Mutating a minibinder against a putative bacterial sensory transduction regulator

The target is a putative bacterial sensory transduction regulator from Oceanospirillales.

Target sequence: MHDLLVPDIALVEKWLGEAGYESYICDQCSGLHISALQSSEGVLDSRLFVEPWGLMFTTELDLRTSAVLAVSADMPRLNMSFPTLKLFVNTPDEATPMLMASSSLLTTQGVTVAQFHEYFGVAMETVRQLMQECQQMQFLYLGEEPLLSAEPEEGAKHSYH

Starting minibinder: QESAAEALEELREEMARLFAHFLRRLARLFELHAARHGDDDVDAAPGISADDARQIKRIANQFRDRFGDIMRRFLRLLFAAAAAQ

A model of the two together, with the target as the first chain:
């Protein structure tokens, strides 16, 4: 509990397990996937990365195409409301739009396990609060009826923003 | 301590969410493709674009990895129960 450590991925995985978080590593990226958050509605992925400078916890939220402009316009308020997160919209040409939420912990001078648990616990809770707000604001793509029953959302086709 | 029925229900719910997640991802991919090409383009080309193929592969790989995660957690539960005997 008192030891200052620069954690590698194996130690981070151990610390996650001690706190009761299920995680796994896949063969396609270097991050620890956070199973509970990754399985939540509206989440495309949730990963904790071990970098040379520290830890980076990133969650990718699935945005409605019609909400991209509204979310982008609201971004200053969202970042002020969630000061422990870095928030930005990512609209890659070949993928659906997403809201990226990231939080970081610098570790090069060492951290204790207690500092890690505080960091990750706050990060998890803050992401859940963000998800709740995004769902309330109807920013998230949560699935729609098959294409025959899908209707354009009001404002999506005619947004002036 | 927790019953096997409880563990199976949690696994079933996670599996259901996994399938729903991938159906949403596939629906979004086809929606994006249709918006890019229009209804008239649906008959224009027999092949899948390189970009569409890449996205389908990415979705399939994510499904495989998440399914594997659920199964590994299930096996750990079974091994823990066996070790407690």
């Amino acid at each position: 509990m008192h030891d200052l450590l620069v954690p590698d991925i194996a130690l981070v995985e151990k610390w996650l397990g001690e706190a009761g978080y299920e995680s796994y590593i896949c063969d396609q990226c270097s991050g620890l996937h956070i199973s509970a958050l990754q399985s939540s509605e509206g989440v495309l992925d949730s990963r904790l990365f071990v970098e040379p400078w520290g830890l980076m916890f990133t969650t990718e939220l699935d945005l409605r195409t019609s909400a991209v402009l509204a979310v982008s316009a609201d971004m200053p308020r969202l970042n002020m409301s969630f000061p422990t997160l870095k928030l930005f919209v990512n609209t890659p040409d070949e993928a659906t739009p997403m809201l990226m939420a990231s939080s970081s912990l610098l570790t090069t001078q060492g951290v204790t396990v207690a500092q890690f648990h505080e960091y990750f616990g706050v990060a998890m809770e803050t992401v859940r609060q963000l998800m709740q707000e995004c769902q309330q604001m109807q920013f998230l793509y949560l699935g729609e009826e098959p294409l025959l029953s899908a209707e354009p959302e009001e404002g999506a086709k005619h947004s002036y923003h | 301590q927790e019953s096997a029925a409880e563990a199976l229900e949690e696994l079933r719910e996670e599996m259901a969410r996994l399938f729903a997640h991938f159906l949403r991802r596939l629906a979004r991919l086809f929606e994006l493709h249709a918006a890019r090409h229009g209804d008239d383009d649906v008959d224009a080309a027999p092949g899948i674009s390189a970009d569409d193929a890449r996205q389908i592969k990415r979705i399939a790989n994510q499904f495989r990895d998440r399914f594997g995660d659920i199964m590994r957690r299930f096996l750990r539960l079974l091994f823990a129960a066996a070790a407690a005997q």

Every structure and binding effect described here is a computed prediction rather than a measurement.

Consider R28H, which is predicted to improve binding over the starting design. In the binder's first helix, R28 forms a salt bridge with target D62, hydrogen bonds to T65 and the L63 backbone, and rests against T96 and Y141. Histidine keeps those contacts but trades the salt bridge for a hydrogen bond and close packing with D62. Binder Q62 also gains a hydrogen bond to the backbone of target L44. A compact polar ring may simply fit here better than a long, flexible arginine. R28H is carried forward.

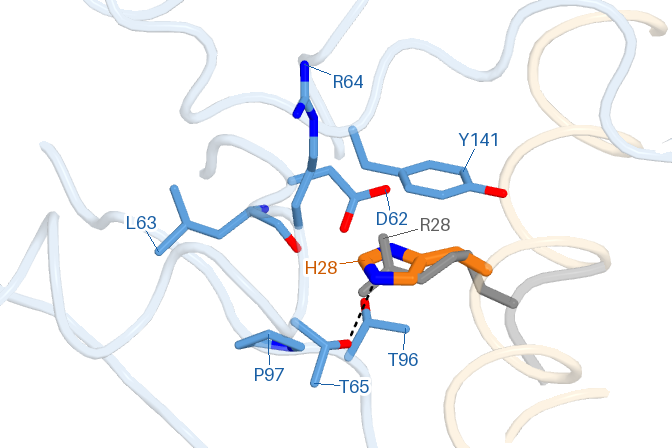
R28H beside target D62, L63, T65, T96 and Y141, with the old side chain in gray, the new one in orange and target residues in blue. Only one of the repeated predictions is pictured each time, with dashes for its possible hydrogen bonds; some don't hold up in repeat predictions, and the text doesn't count them.

As for H21E/R54Y, the pair greatly weakens predicted affinity relative to the best design so far, and the complex can no longer be modelled reliably. Binder H21, in the first helix, only grazes target V43 and L44, while R54, in the second, forms a salt bridge with target E94. Tyrosine cannot supply that charge, and glutamate adds negative charge facing an already acidic target. Either could be responsible, and both are dropped.

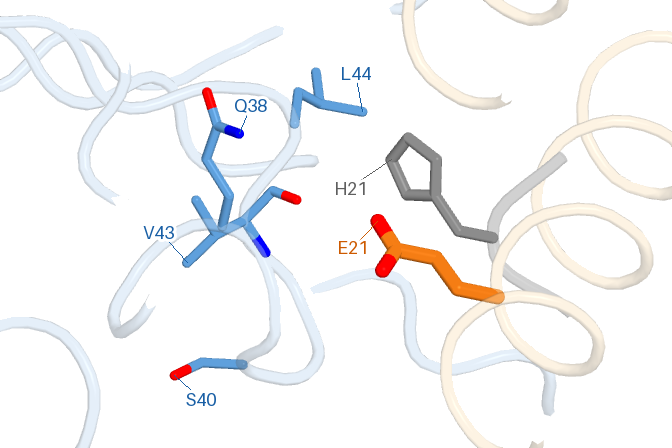
H21E with target Q38, S40, V43 and L44.

Once R66L is introduced, binding is expected to decrease relative to the best design so far. From the second helix, binder R66 lies against target Q38 and hydrogen bonds to the backbones of Q38 and L44. Leucine is shorter and has no side-chain donor to offer those backbone groups, which probably explains why the candidate has no dependable binding mode. The arginine stays.

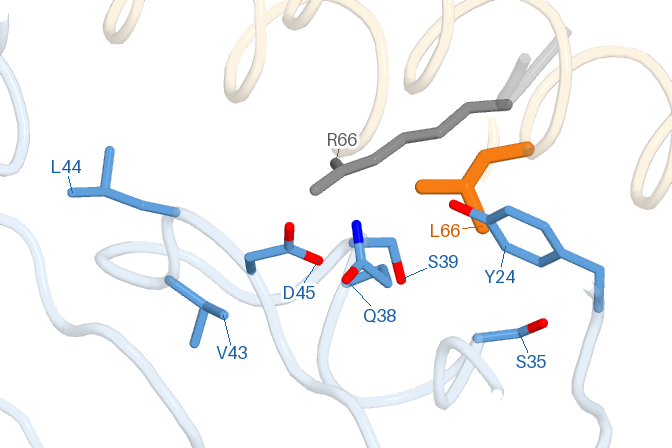
R66L with target Q38, V43, L44 and D45.

With E31L in place, predicted binding is far weaker than for the best design so far. Binder E31, in the first helix, sits against target Y141. Leucine might seem a natural neighbor for an aromatic ring, yet the prediction cannot settle on a placement for this candidate. Tyrosine also has a hydroxyl, so a polar partner may matter, though the original contact alone does not explain so large a loss. E31 is kept.

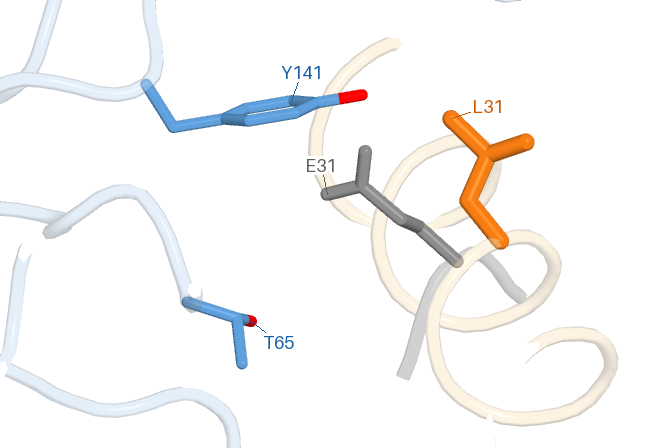
E31L, laid onto the earlier design's pose, with target T65 and Y141.

Consider R64G/R66L, which is predicted to worsen binding sharply, leaving the binder's position uncertain. Both mutations are in the second helix. Besides removing the R66 hydrogen bonds again, this candidate gives up the salt bridge between binder R64 and target D27. It falls further than R66L alone, suggesting that R64G adds a cost of its own, whether from the lost charge pair or from glycine's tendency to loosen a helix. Neither mutation is retained.

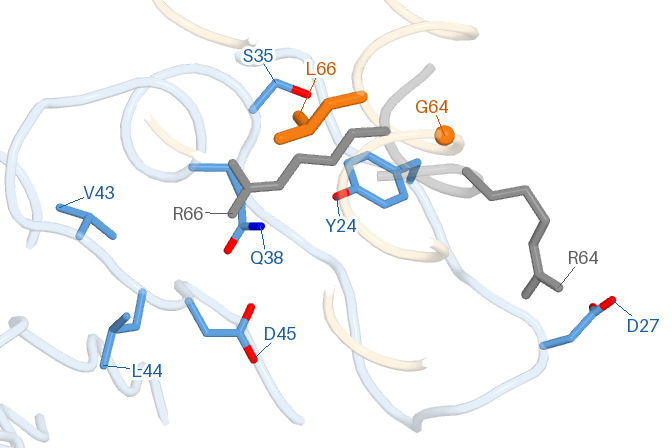
R64G and R66L with target D27, Q38, L44 and D45.

The pair A27Y/E31D lowers predicted affinity by a wide margin, and no trustworthy complex emerges. Both first-helix positions face target Y141, which binder A27 just brushes and E31 leans on. Tyrosine may be too bulky for the space alanine occupies, and aspartate keeps the charge of glutamate but has less reach. The effects cannot be separated, although a need for a long polar side chain at 31 would fit both this candidate and E31L. Both are discarded.

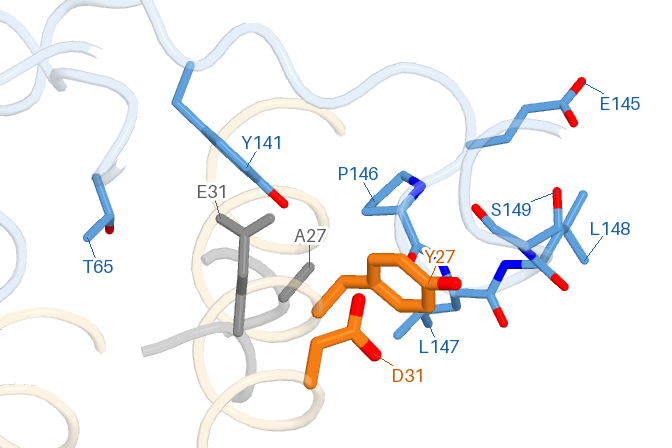
A27Y and E31D, laid onto the earlier design's pose, with target T65, Y141 and E145 through S149.

Once D51E is introduced, binding is expected to increase relative to the best design so far. In the second helix, binder D51 touches target E94, bringing their negative charges close together. Glutamate keeps the contact without that close approach of like charges. Its extra methylene may let the carboxylate turn away, and glutamate generally suits a helix better than aspartate does. D51E joins R28H in the best design so far.

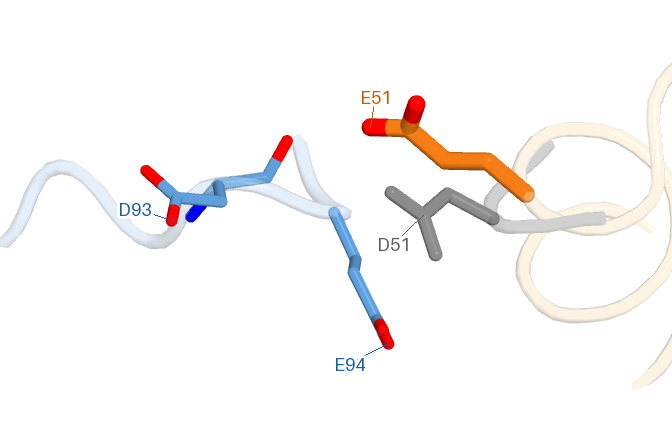
D51E with target D93 and E94.

With R24S in place, modelled binding is much weaker than for the best design so far. Binder R24 extends from the first helix along the target loop formed by Y141, L142 and G143. Serine is too short to cover that stretch, and the lost surface is a likely reason the candidate no longer docks convincingly. R24 remains.

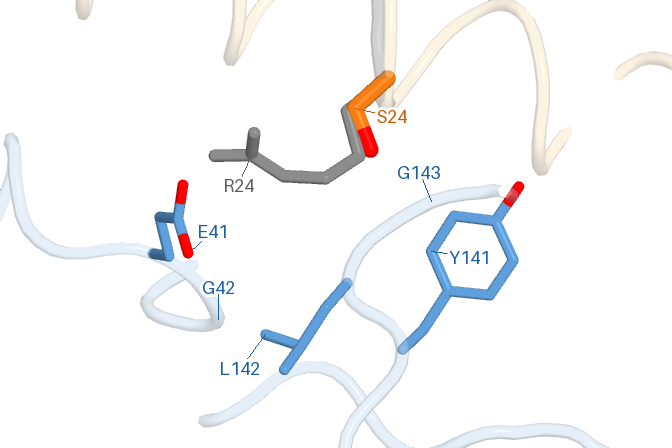
R24S, laid onto the earlier design's pose, with target E41, G42, Y141, L142 and G143.

Consider A20R/H21N, which is predicted to improve binding. In the first helix, binder A20 has no lasting target contact, and H21 only skims target Q38, V43 and L44. Now R20 forms a salt bridge with target E41, and N21 hydrogen bonds to the S39 backbone. Further along the helix, binder E14 settles against S39 and R17 hydrogen bonds to it, while binder D65 loses its contact with target C26. The helix appears to engage this polar patch more fully, but neither mutation can be credited alone. Both are carried forward with R28H and D51E.

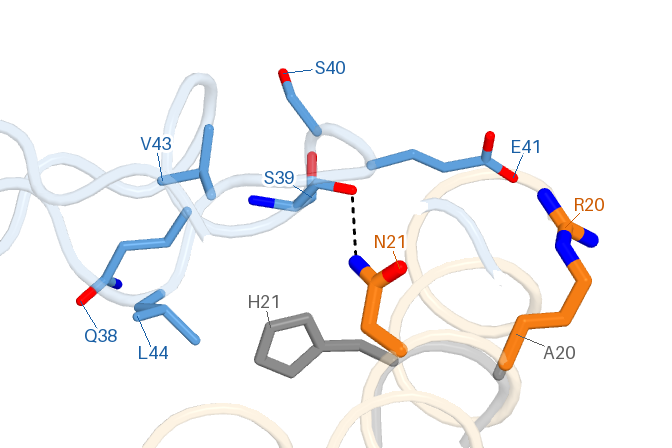
A20R and H21N with target Q38, S39, S40, E41, V43 and L44.

As for A16Q, it leaves predicted affinity about where it is. Position 16 is in the binder's first helix, and neither alanine nor glutamine makes a persistent contact with the target. Both are comfortable in a helix, so there is little reason to expect a difference. The mutation is not adopted.

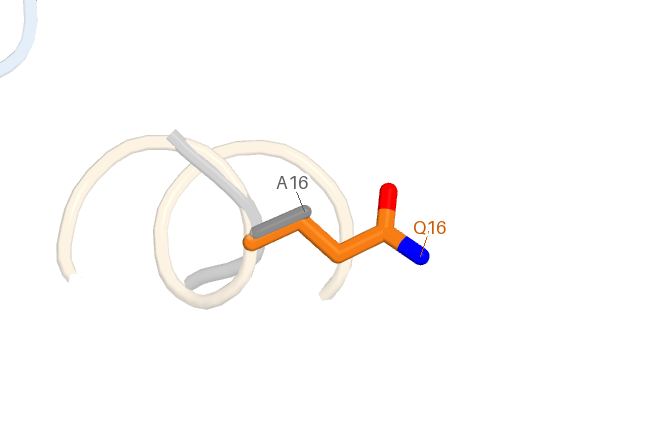
A16Q, with no target residue close enough to be drawn.

Once E51K is introduced, binding is expected to fall far below that of the best design so far. Binder E51 rests against target E94, so reversing its charge looks like a way to make a salt bridge. Instead, the bound arrangement becomes unreliable, and the contacts do not explain why. One possibility is that lysine sits poorly near the start of the second helix, where the helix dipole favors acidic residues such as aspartate and glutamate. E51 stays.

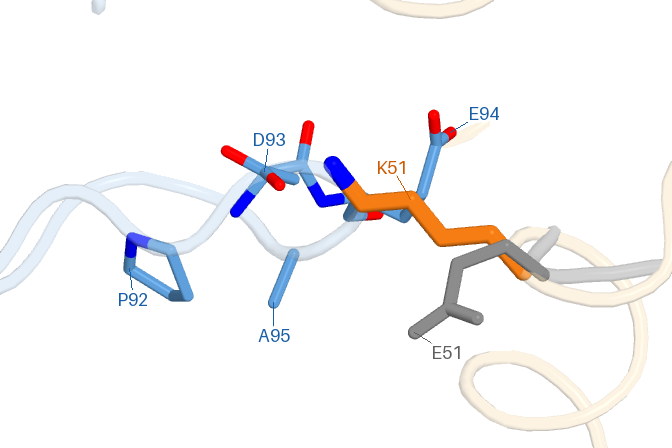
E51K, laid onto the earlier design's pose, with target P92, D93, E94 and A95.

With E13A in place, predicted binding is about the same as for the best design so far. This first-helix position makes no regular contact with the target before or after the mutation. Removing a negative charge away from the interface apparently offers little, even against an acidic target, and E13 is kept.

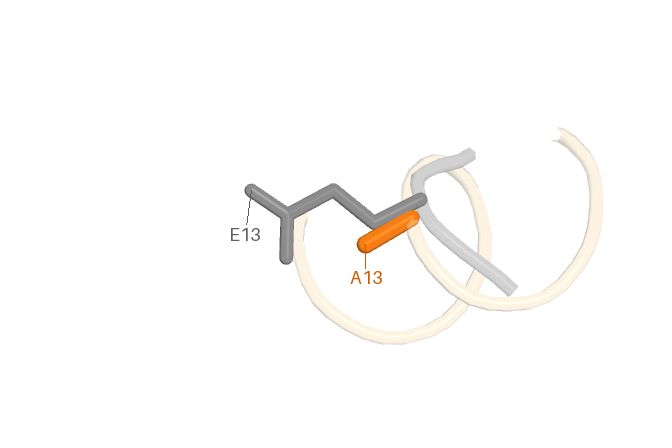
E13A, with no target residue close enough to be drawn.

Consider R24D/S49A, which is predicted to worsen binding severely, with no credible docked structure. In the best design so far, binder R24 lies along target Y141, L142 and G143, hydrogen bonds to the Y141 backbone and forms a salt bridge with target D62. Aspartate lacks that reach and would repel D62. Binder S49, in the loop before the second helix, has no stable target contact but may help cap that helix. Given R24S, losing the arginine is the likelier cause, although S49A could contribute. Both are set aside.

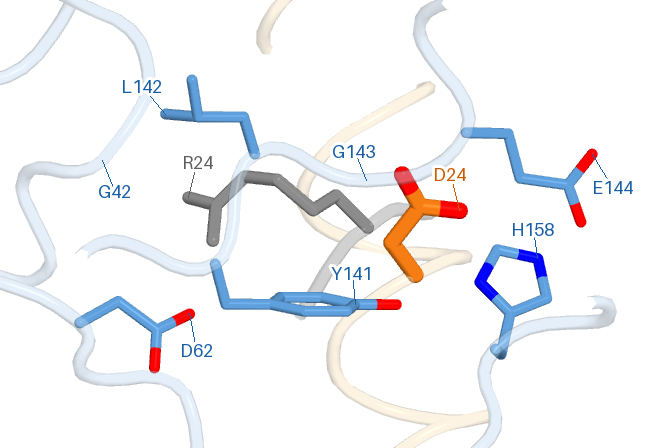
R24D with target D62, Y141, L142, G143 and E144.

The mutation L32F leaves predicted affinity essentially as is. From the first helix, binder L32 lightly touches target T65, A95 and T96, whereas phenylalanine makes fuller contact with A95, T96 and P97. The loop evidently has room for an aromatic ring, but more contact does not automatically produce a better prediction. Leucine is retained.

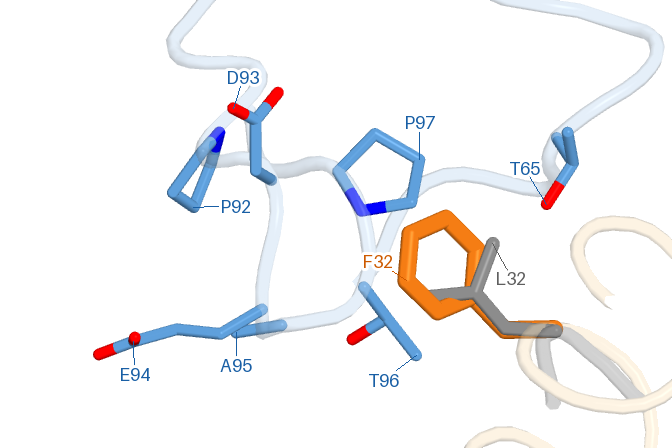
L32F with target T65, A95, T96 and P97.

Once E14L is introduced, binding is expected to decrease relative to the best design so far. Binder E14, in the first helix, sits against target S39, which leucine hardly reaches. Elsewhere, binder D65 regains contact with target C26 and binder R73 forms a salt bridge with target E22, but binder H28 loses its hydrogen bond to target T65. This suggests that the binder shifts when a hydrophobic residue faces the polar serine, and that the gains do not cover the losses. E14 stays.

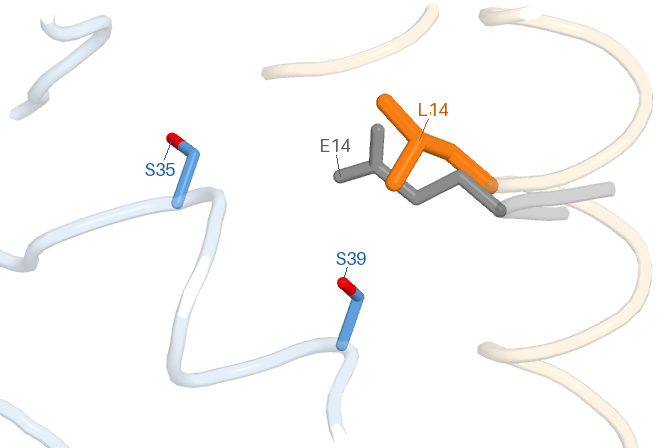
E14L with target S35 and S39.

With E13A/A16Q in place, predicted binding is about level with the best design so far, as it is for each mutation alone. Neither first-helix position engages the target. Binder E51 does come close to the like charge of target E94 here, without an evident penalty, so charge avoidance is only a tentative explanation for the benefit of D51E. The pair is not adopted.

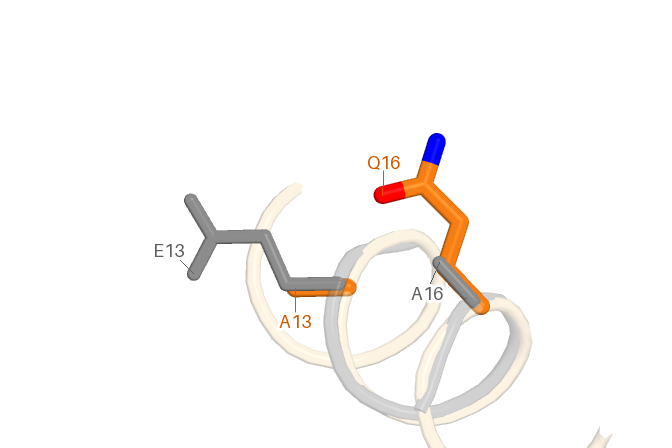
E13A and A16Q, with no target residue close enough to be drawn.

The best design overall is A20R/H21N/R28H/D51E. It is predicted to bind far better than the starting design, and its interface is modelled with confidence.

Final minibinder: QESAAEALEELREEMARLFRNFLRRLAHLFELHAARHGDDDVDAAPGISAEDARQIKRIANQFRDRFGDIMRRFLRLLFAAAAAQ

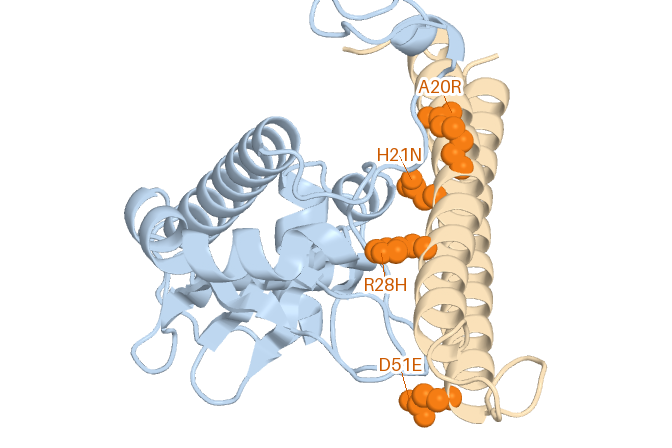
The whole final complex, with the target in pale blue, the binder in pale orange and side chains that differ from the start as orange spheres.

For this target, the predictions favor polar side chains with the right reach. On the binder's first helix, they favor arginine at 24 to span target D62 and the Y141 to G143 loop, histidine at 28 to hydrogen bond with target D62 and T65, and glutamate at 31, which in the final model both touches and hydrogen bonds to target Y141. Binder E14, R17 and N21 meet target S39, and R20 pairs with target E41, with R20 and N21 supported only as a pair.

On the second helix, the predictions favor glutamate at 51 beside target E94, and arginine at 66, which hydrogen bonds to the target L44 backbone and in the final model also pairs with target D45. Binder R54 and R64 are sensible to keep, though each is changed only alongside another mutation. Binder D69 against target Y24 and S35, and R73 and R76 against target E22, extend the interface but are untested.

The predictions disfavor leucine at binder positions 14, 31 and 66, a short side chain at 24, and lysine at 51 despite its acidic neighbor. They show little to gain from the substitutions tried at 13 and 16 or from an aromatic ring at 32.